Minibinder substitutions against Archease

A valine near the end of a helix stood at the centre of this site on Archease from an unclassified Nitrospira, with a phenylalanine one turn away and a hydrophobic patch bordered by charged residues nearby. The binder was a 72-residue miniprotein. All structures and outcomes here came from prediction rather than measurement, and real binding may differ.

Target: MTDDMGKAHRFLDEIVLGDLAFEATGNSVSELFAAAGLAVIEVMADPLTVETNWTKDCFLSESELEDLFFEWLNSIVFIKDVEGVVFHKVHAMVRQDSENNLWHLDATLTGDRVDAARQDLRTDVKAVTKHLFEIRHDESGWYARAVLDL

Starting design: MKLFWGLADFLDEEEFKRFYRNEKDAVEVMIKAMYRFIKKAKEKGLSDEEIEERLERFIDIFLRMYIRNKRR

Predicted complex (target, then binder):
Amino acid sequence: MTDDMGKAHRFLDEIVLGDLAFEATGNSVSELFAAAGLAVIEVMADPLTVETNWTKDCFLSESELEDLFFEWLNSIVFIKDVEGVVFHKVHAMVRQDSENNLWHLDATLTGDRVDAARQDLRTDVKAVTKHLFEIRHDESGWYARAVLDL
Amino acid sequence: MKLFWGLADFLDEEEFKRFYRNEKDAVEVMIKAMYRFIKKAKEKGLSDEEIEERLERFIDIFLRMYIRNKRR
């Protein structure tokens, strides 16, 4: 796990039963996507206890940034469900393709197969929901909020 | 629940390859994984309700795998 002092996400105190909300920020849209991705992986396991024997690239495109962000976060959950992995780190690069009216994500997820004897497993995430789901850019930079279904 | 079971807990690499080969194999692999899941879930003492919920997630995962494959 990276140092907590460098994190750009926080979990919200007022959690509805069975759900967990978080906020994330970034100076760029890529940094925001990485921060939010890190929040999702941290809910499931302590990244410091997860080795790096598994890696996967993720490529997504959507016409709306909010849809790309939603699909990004849900892809993390989907990959965990398919591959039976938990994660150590995330890298994300987001770009706008104005010619085609698309947003693109190039991301890399690194982690390892689930092993409860060696890893600090926390909470299984069922999905990222549309409830209170928001991404915006303002004078303070990039901001997002998402609610995870646990 | 902290079980953290993924499809890779019920399918090996050759079975994953079979899923992408054709529709008949995809259905056969899906059924095999679901059966293995149900059996293991009952051995671990999951309730019928917990099993049902995870089967629904299972089906959604297979559908997403199928759709992603068609896009390629």

At the start, the binder's N-terminal loop made backbone hydrogen bonds to target Asp81 and Val82, and laid its Phe4 on the hydrophobic patch. The binder's third helix covered target Phe78 and formed salt bridges with target Asp81, Asp124 and Lys126. Each round substituted binder residues in the working design, the best so far, and was compared with it.

Round 1. Phe4Leu + Ala8Trp + Phe16Tyr + Arg64Trp made predicted binding far weaker, with no reliable pose. Binder Phe4 had packed against target Met44, Val86, Val114 and Leu121, and binder Ala8 had hydrogen-bonded to the target backbone. Leucine may have underfilled the patch, or tryptophan crowded the loop, but the causes could not be separated.

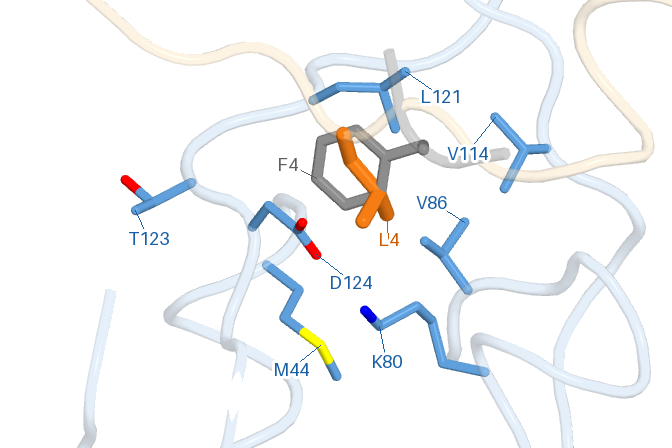
Phe4Leu near target Met44, Val86, Val114 and Leu121, with the old side chain gray, the new one orange and target residues blue. In every panel, a dashed line is a polar contact in that particular model; a bond that most other predictions lack is treated as absent in the text.

Round 2. Phe16Arg was expected to hurt. In the binder's first helix, a ring resting on target Val82 became a positive charge near target Arg113. Binder Leu7 also lost its packing and backbone bond to that valine. Repulsion and a loosened loop plausibly outweighed new contacts elsewhere, including binder Tyr20 on the same valine.

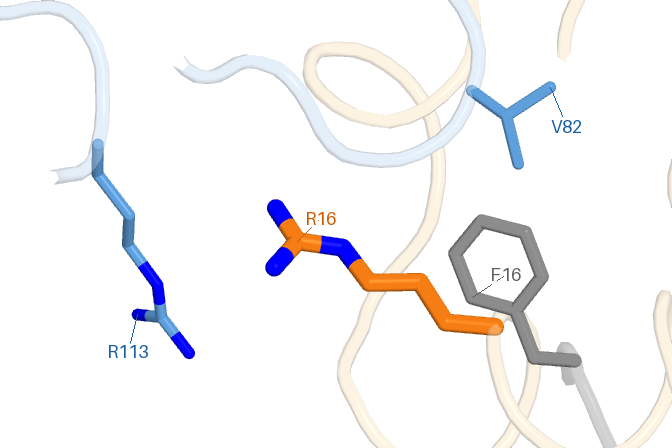
Phe16Arg with target Val82 and Arg113.

Round 3. Arg57Glu gave a poorer predicted binder. From the third helix, the arginine had formed salt bridges with target Asp81 and Asp124, despite lying near target Lys80. Glutamate lost those bridges and only grazed target Lys126, while binder Ile61 left target Phe78. The aspartates apparently called for a positive partner.

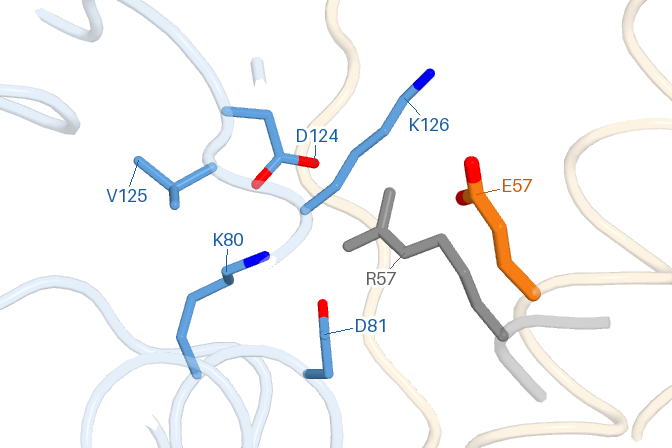
Arg57Glu with target Lys80, Asp81, Asp124 and Lys126.

Round 4. With Lys2Arg + Phe4Gln + Phe16Trp + Arg68Gln, predicted binding was much weaker and the binder could not be placed with confidence. Polar glutamine seemed ill suited to the hydrophobic patch, although binder positions 16 and 68, which had touched target Val82 and Phe78 respectively, changed too.

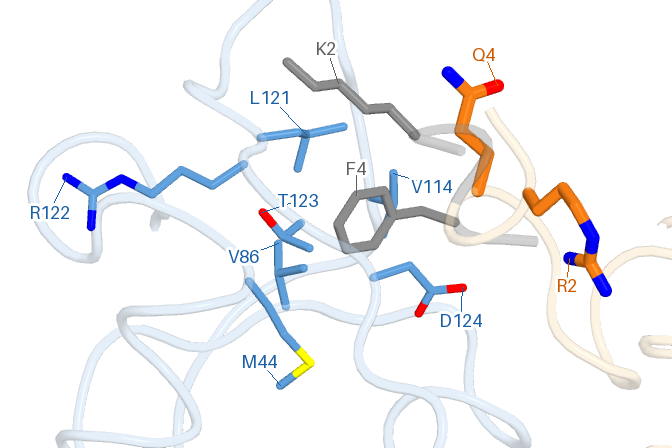
Phe4Gln and Lys2Arg laid onto the earlier design's pose, near target Met44, Val86, Leu121 and Arg122.

Round 5. Lys2Arg + Arg54Gln + Ile61Val + Arg68Val was expected to hurt badly, and no dependable complex emerged. Glutamine removed the charge that had paired with target Asp124, and the valines shortened side chains that had reached target Phe78. Together they may have weakened the third helix's hold.

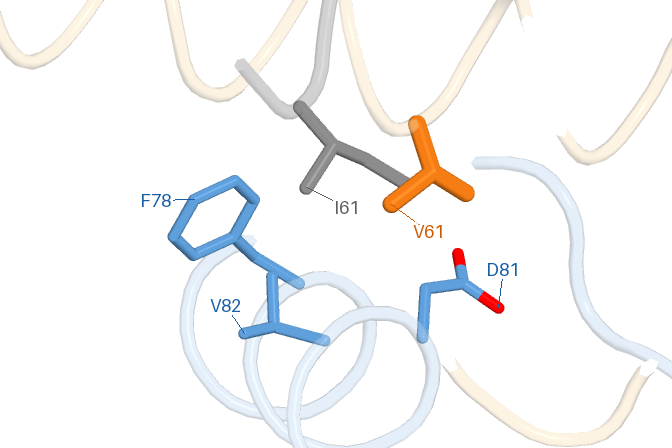
Ile61Val with target Phe78, Asp81 and Val82.

Round 6. Gly6Tyr + Arg57Met + Ile61Thr + Arg64Tyr produced a far poorer predicted binder of uncertain position. Binder Gly6 had skimmed the end of the target helix, perhaps leaving no room for a ring. Methionine also could not replace the arginine's salt bridges, and threonine brought a hydroxyl toward target Phe78.

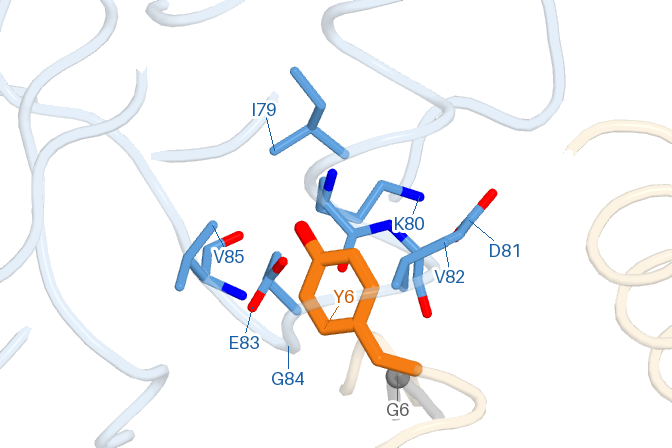
Gly6Tyr laid onto the earlier design's pose, near target Lys80, Asp81, Val82 and Gly84.

Round 7. Lys2Leu + Glu53Tyr + Arg54Gln + Ile61Trp left predicted binding far weaker, without a credible pose. The binder gave up the charges that had paired with target Lys126 and Asp124, and tryptophan may have been too bulky where isoleucine had met target Phe78 and Asp81.

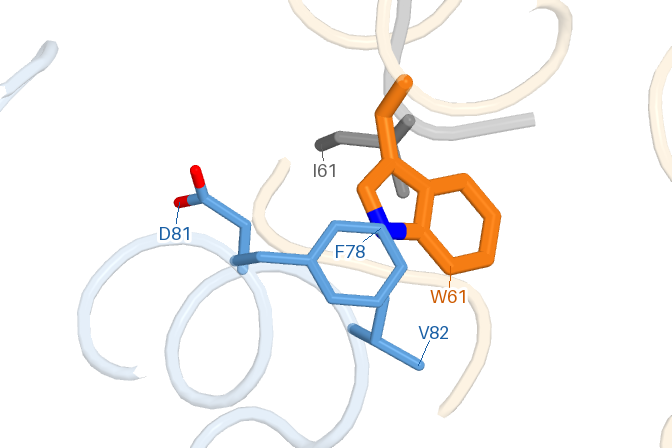
Ile61Trp laid onto the earlier design's pose, near target Phe78, Asp81 and Val82.

Round 8. Leu7Val left predicted binding about the same and was not kept. Valine preserved the loop's backbone bonds to target Asp81 and Val82 and still packed on the latter, so a smaller aliphatic side chain apparently sufficed. Binder Ile61 lost contact with target Phe78 at no evident cost.

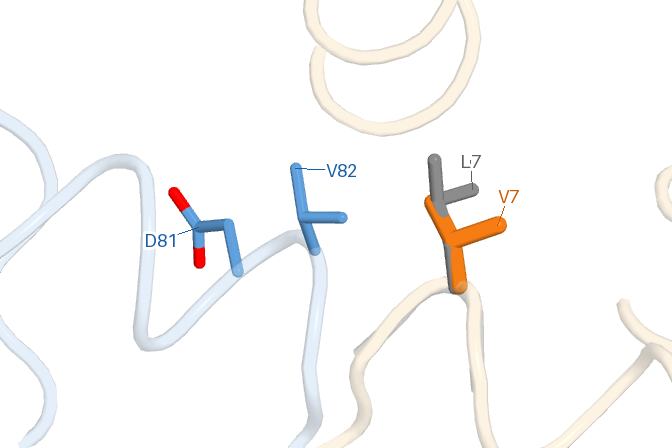
Leu7Val with target Asp81 and Val82.

Round 9. Met1Pro + Leu7Val + Arg64Lys + Arg72Gln was expected to help, and became the working design. Binder Val7 behaved as before, binder Lys64 lay on target Phe78 as arginine had, and neither chain end touched the target steadily. Leu7Val alone had been neutral, which pointed toward the other substitutions or their combination, but the contacts did not explain the gain.

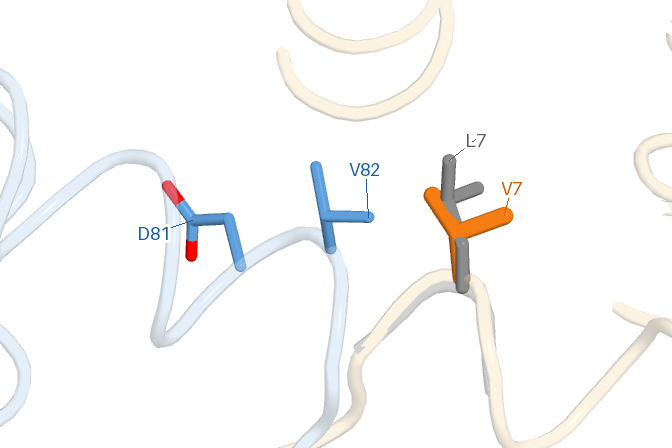
Leu7Val with target Asp81 and Val82.

Round 10. Phe16Tyr weakened predicted binding. The ring stopped packing on target Val82 and the residue hydrogen-bonded to target Glu83 instead. That bond, probably in competition with water, seemed a poor exchange for the nonpolar contact.

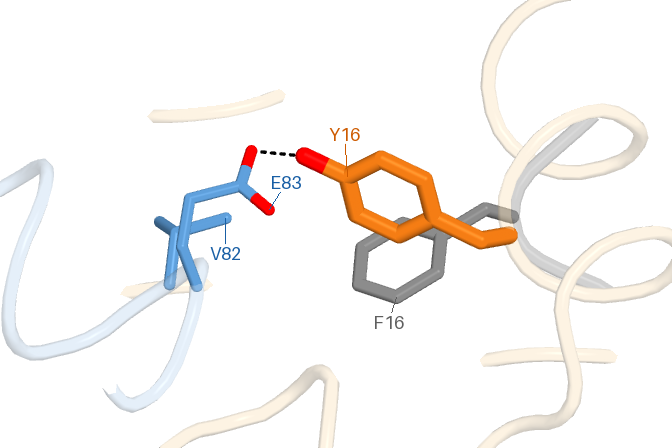
Phe16Tyr with target Val82 and Glu83.

Round 11. Phe16Arg, now on the updated design, was expected to make little difference and was not adopted. Arginine again gave up target Val82, but formed a salt bridge with target Glu83, and the binder's loop kept its contacts. The contrast with round 2 suggested that the cost of leaving the valine depended on what the new side chain found instead.

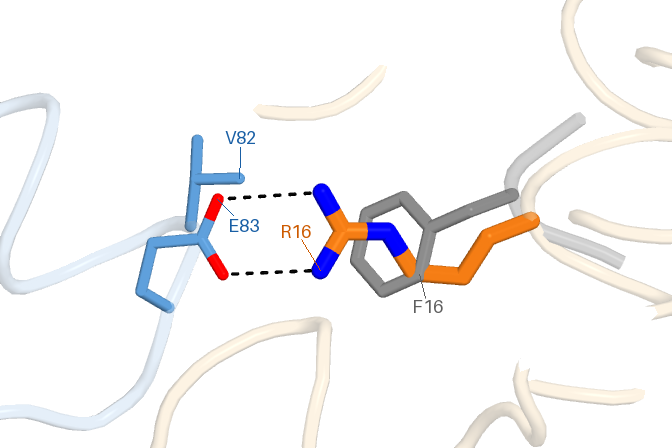
Phe16Arg with target Val82 and Glu83.

Round 12. Lys2Pro yielded a better predicted binder and was carried forward. The lysine had made no lasting contact, whereas proline packed on target Leu121. Its nonpolar ring suited the edge of the hydrophobic patch and may also have stiffened the loop leading to binder Phe4.

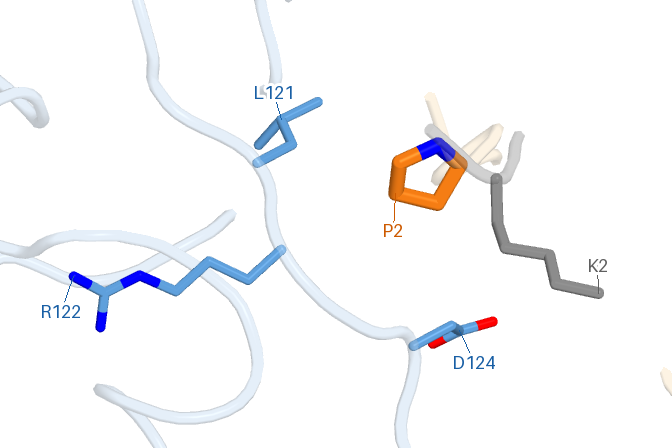
Lys2Pro with target Leu121, Arg122 and Asp124.

Round 13. Pro2Lys + Phe4Tyr + Phe16Ile + Lys64Arg made predicted binding much weaker. Binder Tyr4 stayed on the patch and hydrogen-bonded to the backbone of target Met44, Thr123 and Asp124, but no longer packed on the methionine. Binder Lys2 only brushed target Leu121, and binder Ile16 fell short of target Val82. Lost packing probably outweighed the new bonds, though tyrosine's own share was unknown.

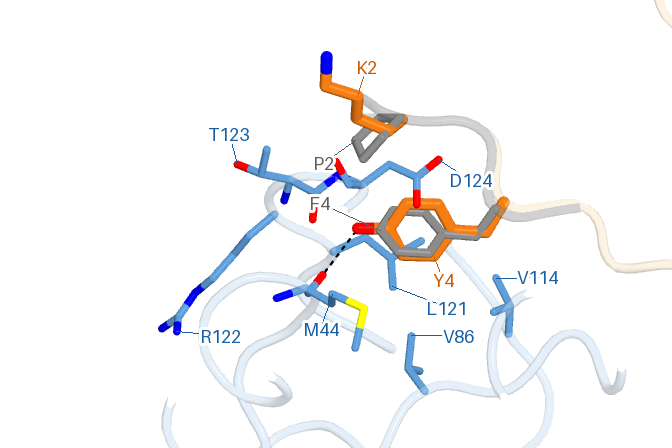
Phe4Tyr and Pro2Lys with target Met44, Val86, Leu121, Thr123 and Asp124.

Round 14. Predicted binding was stronger with Arg21Ala + Ala41Gly + Lys44Glu + Asn69His, and all were retained. These positions, spread over the binder's three helices, had no stable target contact before or after. The interface offered no explanation, though the binder's fold or reduced positive charge might have mattered.

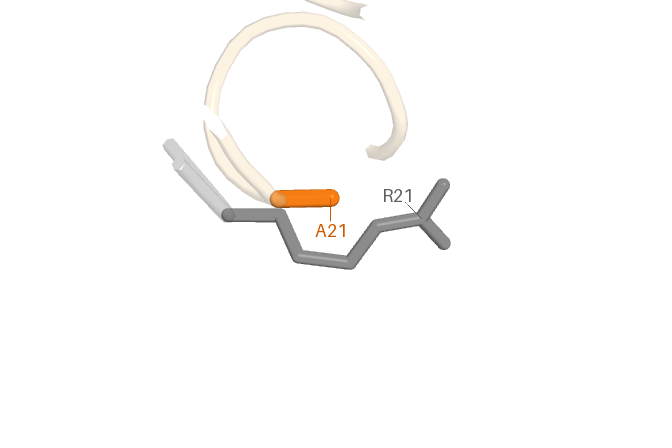
Arg21Ala, with no target residue close enough to be drawn.

Round 15. Ala8Ser + Ala21Glu + Ala26Ser + Gly41Ala was expected to hurt. Binder Ser8 kept the backbone bond to target Val82 and added a hydrogen bond to the backbone of target Glu83, while binder Glu53 regained its salt bridge with target Lys126. These additions did not account for the decline, which may have arisen from the helix substitutions away from the interface.

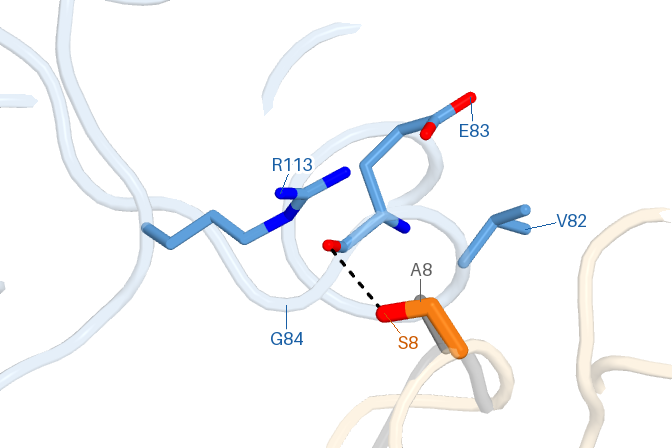
Ala8Ser with target Val82, Glu83, Gly84 and Arg113.

Round 16. Pro2Tyr + Gly6Ile + Val7Trp + Arg57Gln was a far poorer predicted binder, with no trustworthy pose. Larger side chains entered the loop where it had run closely along target Asp81 and Val82, possibly obstructing the backbone pairing. Glutamine also removed the charge facing target Asp124.

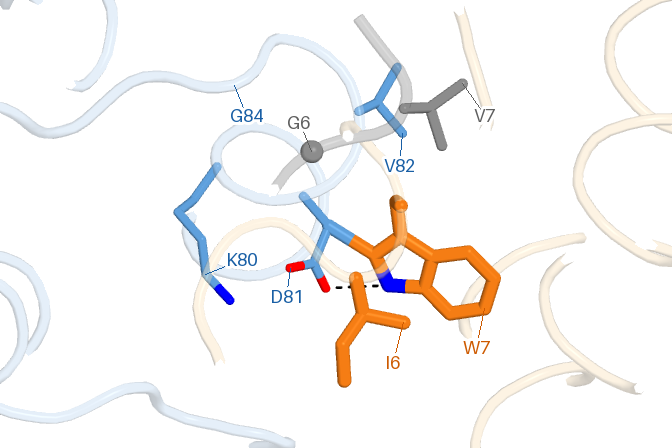
Val7Trp and Gly6Ile with target Lys80, Asp81, Val82 and Gly84.

Round 17. Ala8Ser + Arg57Gln + Ile61Tyr + Arg68Lys sharply weakened predicted binding and left the complex unresolved. Serine had been compatible with the pose in round 15, so suspicion fell more on the third helix, which lost its salt bridge to target Asp124 and gained a bulky ring beside target Asp81.

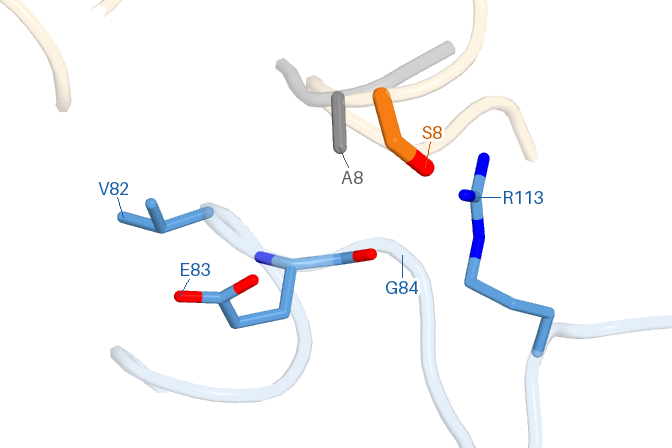
Ala8Ser laid onto the earlier design's pose, near target Val82, Glu83, Gly84 and Arg113.

Round 18. Leu3Glu + Lys39Glu + Lys42Arg + Ile67Glu strengthened predicted binding and became the working design. Only binder Glu3 touched the target, packing against its Asp124 despite their like charges. Binder Pro1 replaced Pro2 on target Leu121, and binder Phe4 left target Asp124. Binder Arg57 recovered its salt bridge with target Asp81, and binder Arg68 gained one with target Glu71. That resettling may have helped, but no single substitution could be credited.

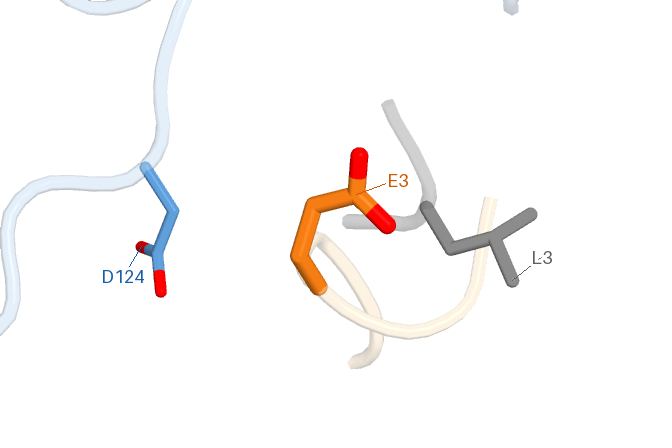
Leu3Glu with target Asp124.

Round 19. Glu3Arg + Val7Gln + Arg57His + Met65Gln was expected to hurt greatly, and the binder found no convincing placement. Glutamines replaced nonpolar side chains that had covered target Val82 and Phe78. Histidine, shorter and mostly uncharged, was unlikely to bridge target Asp81 and Asp124.

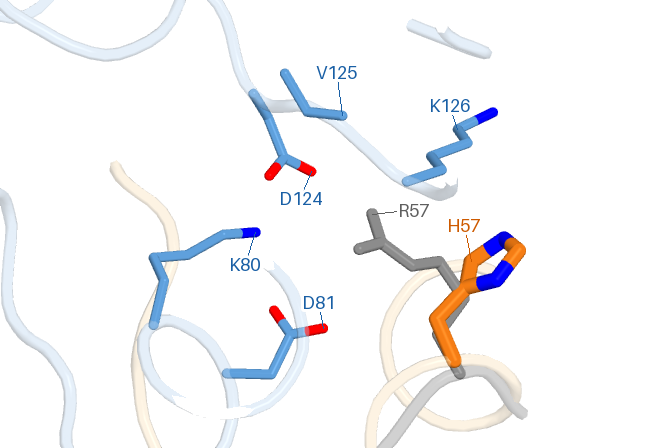
Arg57His laid onto the earlier design's pose, near target Lys80, Asp81, Asp124 and Lys126.

The best design came from round 18 and also carried the substitutions of rounds 9, 12 and 14. It was a far better predicted binder than the start, with a confidently modelled interface.

Final design: PPEFWGVADFLDEEEFKRFYANEKDAVEVMIKAMYRFIEKGREEGLSDEEIEERLERFIDIFLKMYERHKRQ

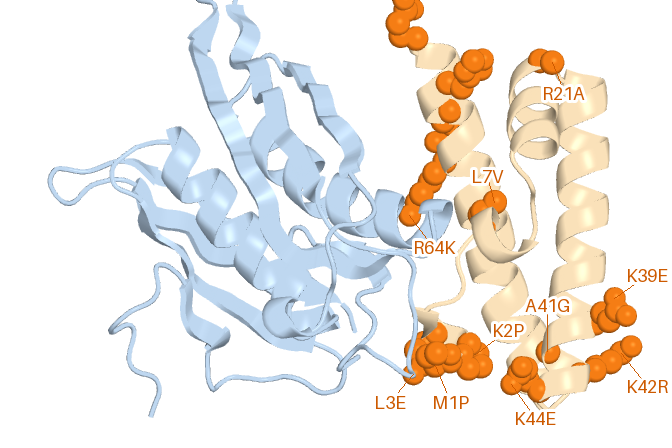
The whole final complex, with the target pale blue, the binder pale orange and side chains that differ from the start as orange spheres.

For the patch of target Met44, Val86, Val114 and Leu121, the predictions favored keeping phenylalanine at binder position 4, although it was never changed alone, with proline at position 2 and a nonpolar contact at the patch's edge. Along target Asp81 and Val82, they favored a compact loop paired backbone to backbone, with glycine at binder position 6, valine or leucine at 7 and alanine at 8. Binder Phe16 and Met65 completed the cover over target Val82.

On the third helix, the clearest preference was arginine at binder position 57, facing target Asp81 and Asp124, with isoleucine beside it at 61. Long side chains at binder positions 64, 65 and 68 lay on target Phe78, and binder Arg68 also reached target Glu71 and Ser75.

The predictions disfavored reversing the charge at binder position 57 and trading nonpolar packing for a hydrogen bond. With less certainty, since these changes came in groups, they also disfavored bulky residues at binder positions 6 to 8 and 61, and replacing several interface residues at once.